Nanobody mutations against the Legionella monooxygenase ycnE

A glutamate on a helix of ycnE, a monooxygenase from Legionella, stood out at this site, surrounded by framework and CDR3 residues of the starting nanobody. All structures and changes in binding described here were computed from predicted interfaces, and none was measured.

Target sequence: MITVFATLTAKAGRESEVKEALLALVKPTRQESGCIEYHFYQGQDNPCEFVCFEKWESRAHLDQHRQANHLRACLAKIEIWLGKPVTMIISDKISA

Starting nanobody: EVQLVESGGGVVQPGGSLRLSCAASGFTISDVSMYWYRQAAGIERELIASINIEGEIAYVDSVKGRFTISRDNSENTMYLQMNSLRAEDTGLYYCAKDRGIPDPDVTFAGLENKVWGQGTLVTVSS

Positions are numbered sequentially along each chain, without an antibody numbering scheme. The glutamate, target E79, met binder Y37, L47, A109, G110 and K114. The binder's CDR2 lay against target N69, A73 and K77, while CDR3 reached from target R59 and R66 across to V86 and M88. Each design was made from the best so far, the incumbent, and compared with it.

The first design changed D to P at position 103 in CDR3 and was predicted to be harmless, with no clear gain. Aspartate and proline both only grazed target R66, so there was apparently little interaction to lose. The starting nanobody remained the incumbent.

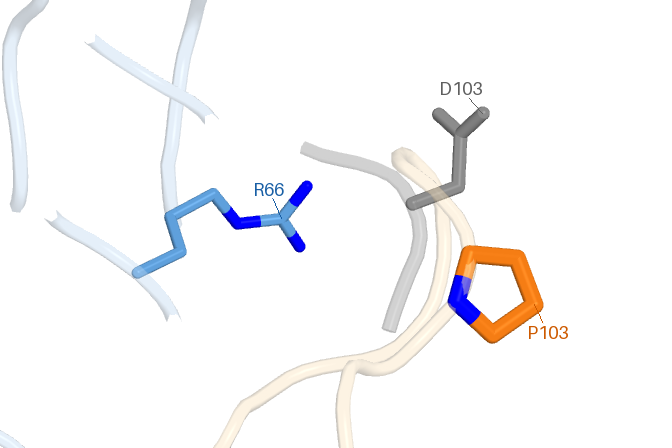
D to P at position 103 near target R66, with the old side chain gray, the new one orange and target residues blue. The close-ups each come from a single predicted structure, whose polar contacts are dashed; the text goes by what most predictions agree on, which may be fewer bonds.

With N to I at position 52 in CDR2, the modelled interface deteriorated sharply. The asparagine had rested on target A73 and hydrogen-bonded to its backbone. Isoleucine, whose side chain cannot form that bond, lay against target A76 and K77 instead, and binder I53 lost its packing on N69 and A73. The asparagine may therefore have positioned its neighbor as well.

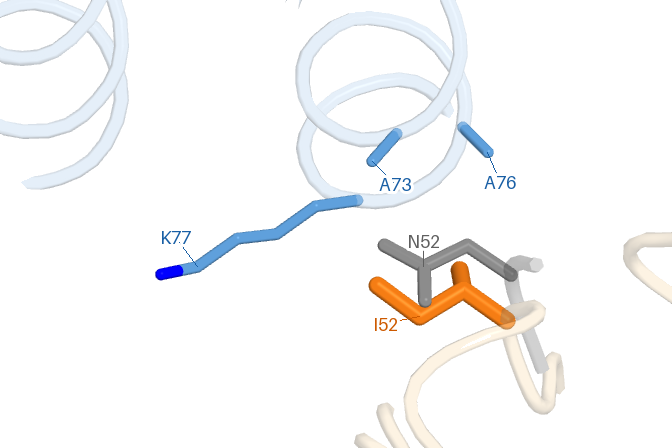
N to I at position 52, with target A73, A76 and K77.

Combining I to W at position 53 with E to Y at position 56 was strongly disfavored by the calculation. In the incumbent, I53 touched target N69 and A73, and E56 formed a salt bridge with target K77. The variant could not be placed reliably, so added bulk and lost charge in CDR2 were only possible explanations.

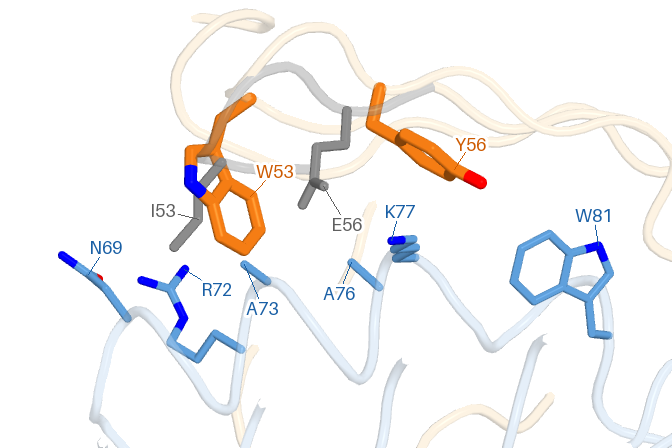
I to W at position 53 and E to Y at position 56, with target residues including N69, A73 and K77.

A design carrying A to Y at position 58 in CDR2 and P to L at position 104 in CDR3 underperformed badly in silico. The alanine had been in marginal contact with target K77 and I80, and the proline had leaned on target R59. No dependable binding geometry emerged to show which replacement was responsible.

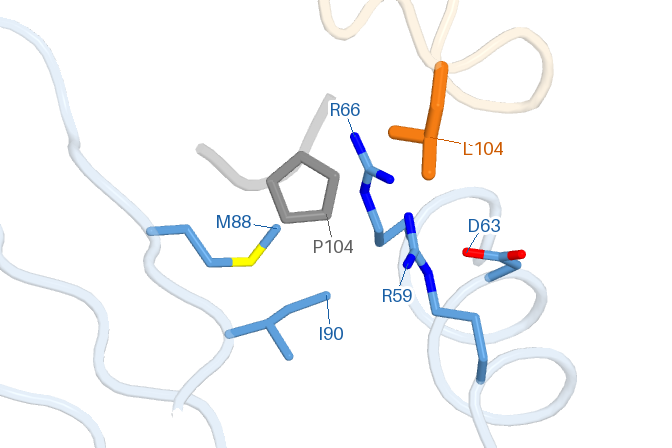
P to L at position 104, laid onto the earlier design's pose near target R59, D63 and R66.

Changing I to T at position 53 and P to E at position 102 left predicted affinity about the same. Threonine traded the isoleucine's packing for a hydrogen bond to target N69. At 102, a backbone hydrogen bond to target R66 disappeared, and the glutamate found no lasting partner. The effects may have been small or may have cancelled, and neither mutation was kept.

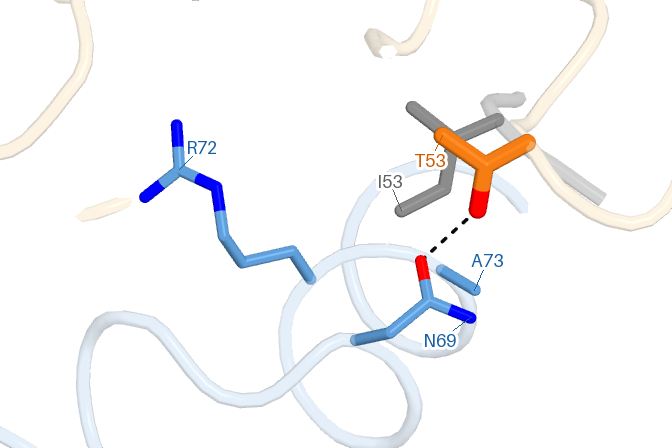
I to T at position 53, with target N69, R72 and A73.

E to R at position 56, together with P to L at position 102, was expected to reduce affinity greatly. The original residues had supplied the salt bridge to target K77 and a backbone hydrogen bond to target R66. An arginine facing that lysine could be repelled, but the variant's placement was uncertain and the leucine could also have contributed.

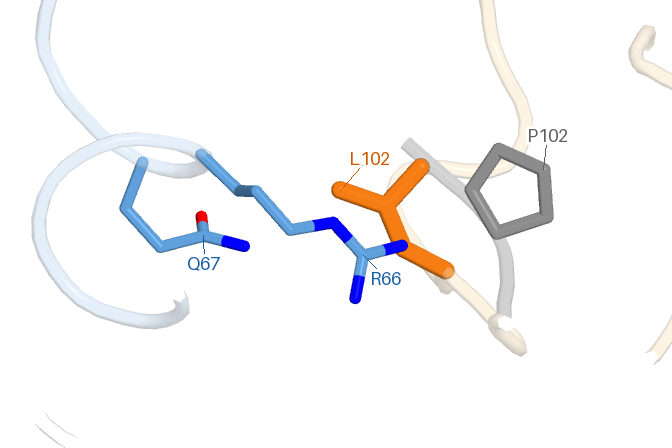
P to L at position 102, laid onto the earlier design's pose beside target R66 and Q67.

A to T at position 109 in CDR3 was favored by the calculation. Alanine had touched only target E79. Threonine kept that contact, packed against target V86 and hydrogen-bonded to its backbone, while binder T107 also gained contact with V86. With both a methyl and a hydroxyl group, threonine seemed well matched to a nonpolar side chain beside an accessible backbone. This design became the incumbent.

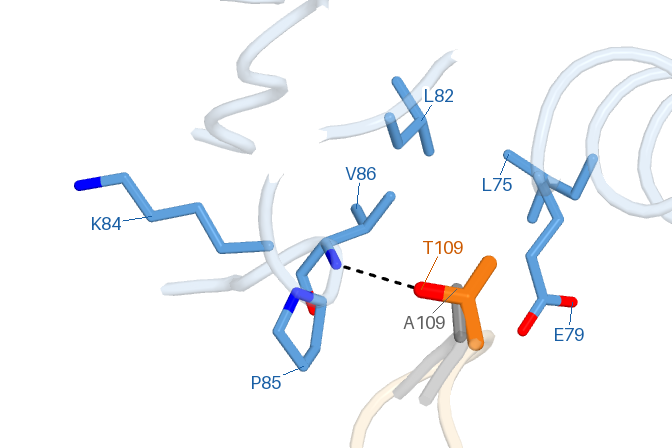
A to T at position 109, with target residues including L75, E79 and V86.

N to G at position 52 was predicted to be very harmful. Glycine lost the hydrogen bond and packing at target A73 and merely brushed A76. Binder I53 also came away from A73, and the salt bridge from binder E56 to target K77 opened. Since a bulky nonpolar side chain and no side chain had both fared poorly, the asparagine's polar grip probably helped organize CDR2.

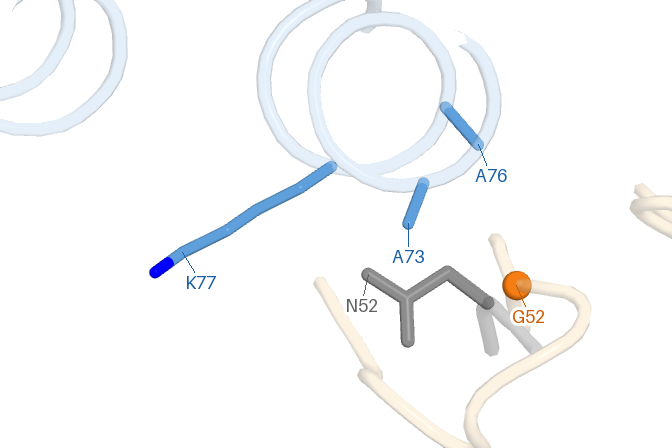
N to G at position 52, with target A73, A76 and K77.

The next design combined D to Y at position 31, N to F at position 52, D to W at position 103 and G to H at position 110, and it underperformed heavily in silico. The aspartates had only skimmed target R72 and R66, respectively, whereas N52 bonded to target A73 and the G110 backbone to target E79. Losing N52 was a plausible cause, but without a reliable pose or separate variants the blame could not be assigned.

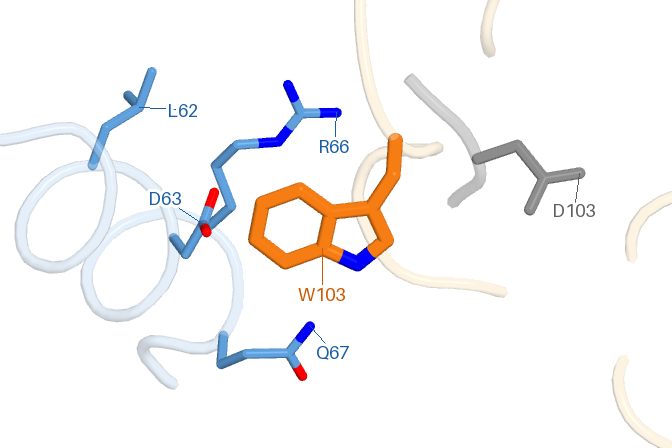
D to W at position 103, with target L62, D63, R66 and Q67.

D to W at position 31, I to N at position 101, T to S at position 109 and G to Q at position 110 were together strongly disfavored by the calculation. In the incumbent, D31 lay near target R72, I101 against Q67, T109 against E79 and V86, and G110 bonded to E79. Serine lacks threonine's methyl group and glutamine restricts the backbone more than glycine, but the predicted complex was too uncertain to show whether either mattered.

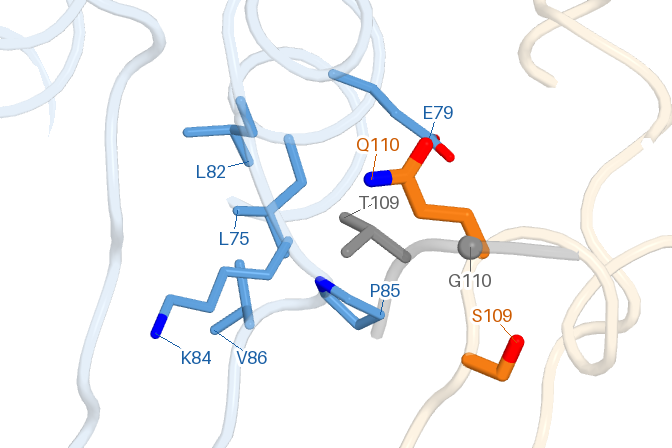
T to S at position 109 and G to Q at position 110, laid onto the earlier design's pose near target E79 and V86.

After V to N at position 106 and F to L at position 108, the modelled interface improved. Valine had scarcely reached target R66, whereas asparagine lay against target M88 and formed a backbone-to-backbone hydrogen bond with it. Phenylalanine had spanned target R66, L75, V86 and M88. The smaller leucine kept L75 and V86 and recovered a backbone bond to V86 seen in the starting design. Binder T109 gained contact with target L75, while T107 lost its contact with V86. The pair may have let CDR3 align with the target backbone like an added strand, and both mutations were carried forward.

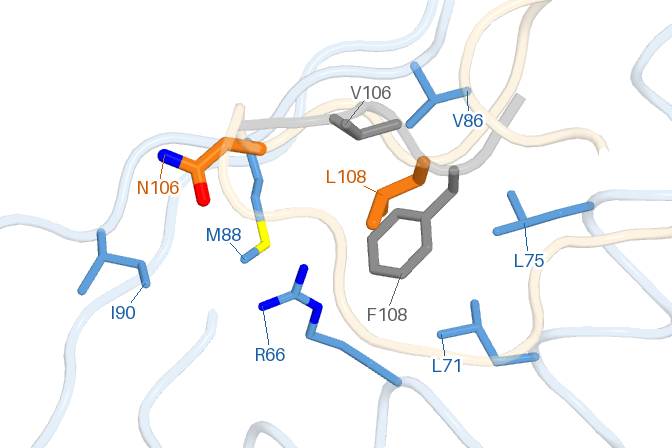
F to L at position 108 and V to N at position 106, with target residues including L75, V86 and M88.

Y to A at position 35 in CDR1 was expected to reduce affinity by a wide margin. The tyrosine had rested on target A76. Alanine made no stable contact and the nanobody shifted on the target, suggesting that the large ring helped set its orientation. The tyrosine stayed.

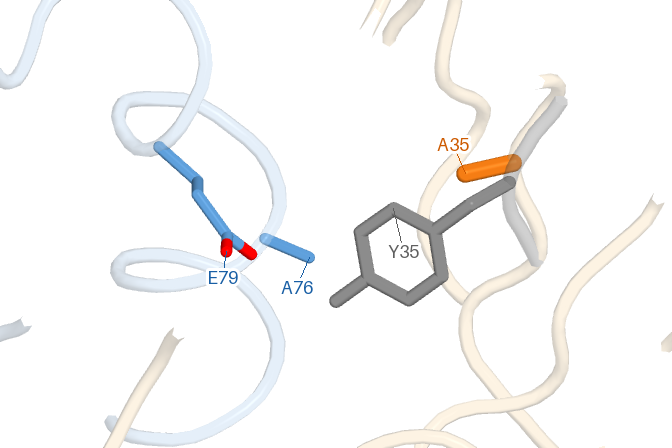
Y to A at position 35, with target A76 and E79.

A design with I to L at position 101, P to T at position 102, D to P at position 103 and P to D at position 104 outperformed the incumbent in silico. Before the change, I101 hardly reached target Q67, P102 lay against target R66, the D103 backbone bonded to R66, and P104 had no stable partner. Afterward, backbone hydrogen bonds ran from L101 to target Q67, from T102 to R66, and from P103 to R59 and R66. P103 also packed against target D63, while D104 only grazed R59. Nearby, the binder's D105 backbone gained a bond to R66, and L108 exchanged contact with target L75 for M88.

Rearranging the prolines probably turned the loop's carbonyl groups toward the arginines. Proline at 103 had been neutral alone in the starting design, so the credit belonged to the set, which passed into the new incumbent.

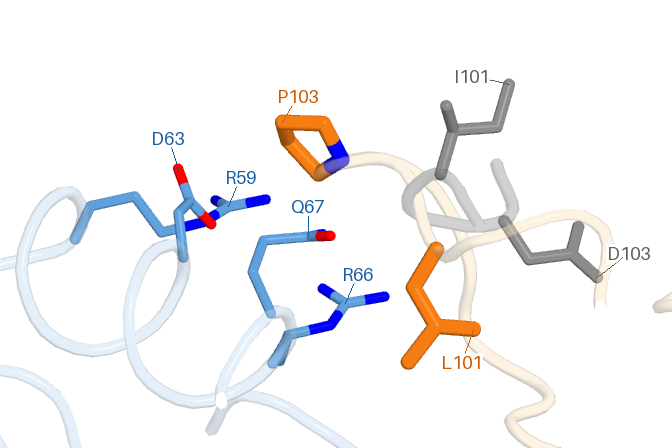
D to P at position 103 and I to L at position 101, with the old binder laid onto the new pose beside target R59, D63, R66 and Q67.

I to L at position 53 with N to T at position 106 made no appreciable difference to the calculation. Leucine retained contact with target N69 and A73 and added R72. Threonine preserved the backbone bond to target M88, which evidently did not require asparagine. The incumbent was unchanged.

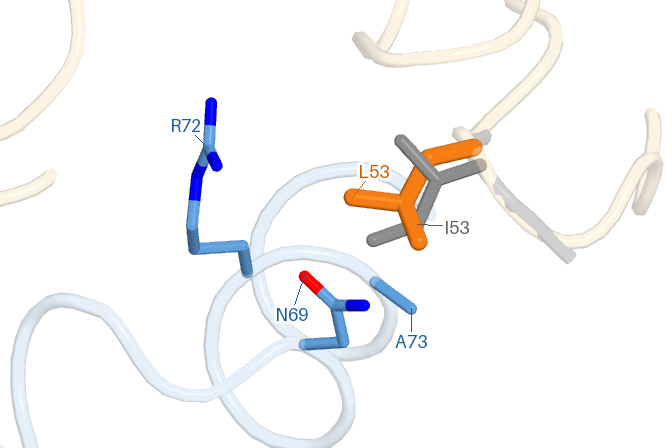
I to L at position 53, with target N69, R72 and A73.

With Y to I at position 35, N to V at position 52, D to E at position 105 and N to F at position 106, the modelled interface deteriorated severely. The CDR3 replacements kept their backbone bonds to target R66 and M88, and F106 added contact with target I90. However, I35 lost the tyrosine's contact with target A76, V52 left A73 for A76 and K77, and binder I53 lost A73 too. These losses echoed the single mutations at 35 and 52, making those positions the likelier causes.

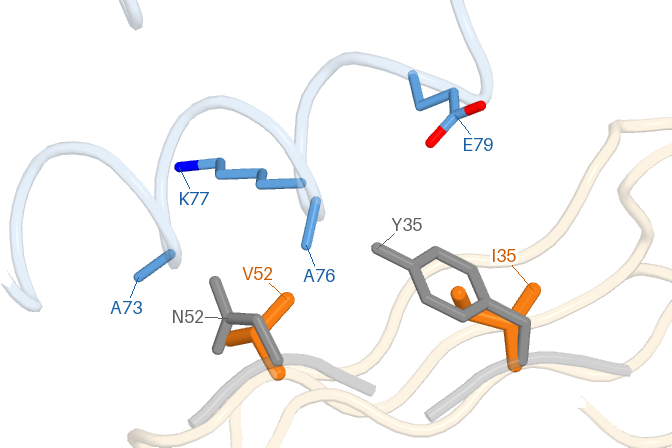
N to V at position 52 and Y to I at position 35, with target A73, A76, K77 and E79.

The combination of E to R at position 56, P to A at position 103, G to R at position 110 and K to G at position 114 was predicted to be highly harmful. It removed the binder's salt-bridge partners for target K77 and E79, and altered residues whose backbones bonded to target R59, R66 and E79. No trustworthy pose was obtained, so the individual effects remained unknown and the incumbent stood.

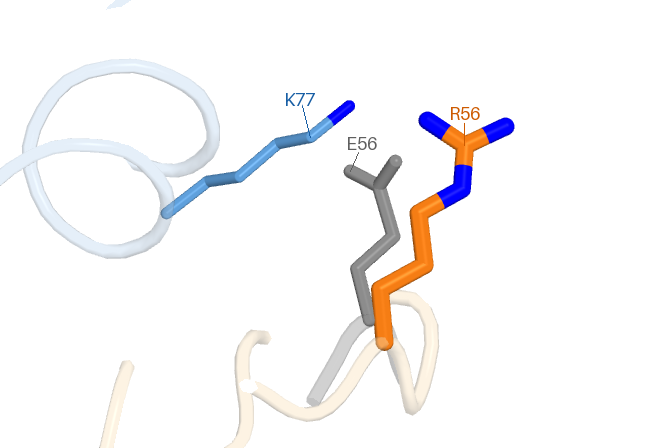
E to R at position 56, laid onto the earlier design's pose beside target K77.

The best design overall carried L101, T102, P103, D104, N106, L108 and T109, all in CDR3. It far outperformed the starting nanobody in silico, and its interface was predicted with confidence.

Final nanobody: EVQLVESGGGVVQPGGSLRLSCAASGFTISDVSMYWYRQAAGIERELIASINIEGEIAYVDSVKGRFTISRDNSENTMYLQMNSLRAEDTGLYYCAKDRGLTPDDNTLTGLENKVWGQGTLVTVSS

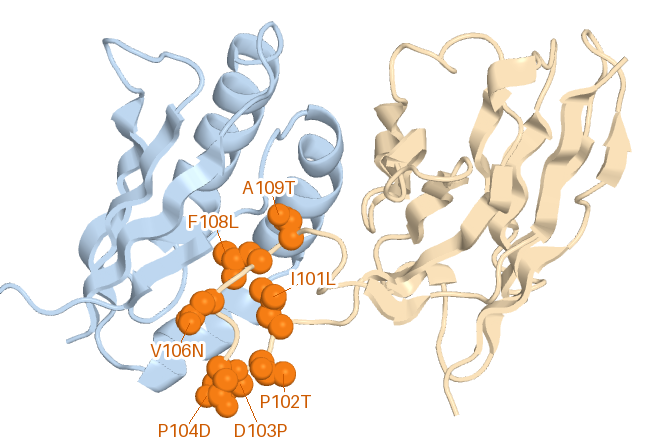
The whole final complex, with the target pale blue, the binder pale orange and side chains that differ from the start as orange spheres.

The predictions favored a CDR3 that engaged this target largely through its backbone. Binder positions 101 to 105, with proline at 103 in its new context, presented backbone groups to target R59, R66 and Q67. Asparagine or threonine at 106 and leucine at 108 suited backbone pairing with target M88 and V86. Threonine at 109, the only gain isolated to a single mutation, offered V86 both packing and a hydrogen bond.

Elsewhere, the predictions favored keeping the binder's aromatic Y35 against target A76 and its polar N52 on the A73 backbone, with isoleucine or leucine at 53 and possibly threonine. Nonpolar framework residues L47 and V60 covered target I80. Charges were paired between binder E56 and target K77, D61 and R14, D98 and R72, and K114 and E79, although none was tested alone. The clearest things to avoid were shrinking Y35 and replacing N52 with glycine or a nonpolar residue. Replacing E56 or giving G110 a side chain was also consistently disfavored, but those mutations were only ever tried alongside others.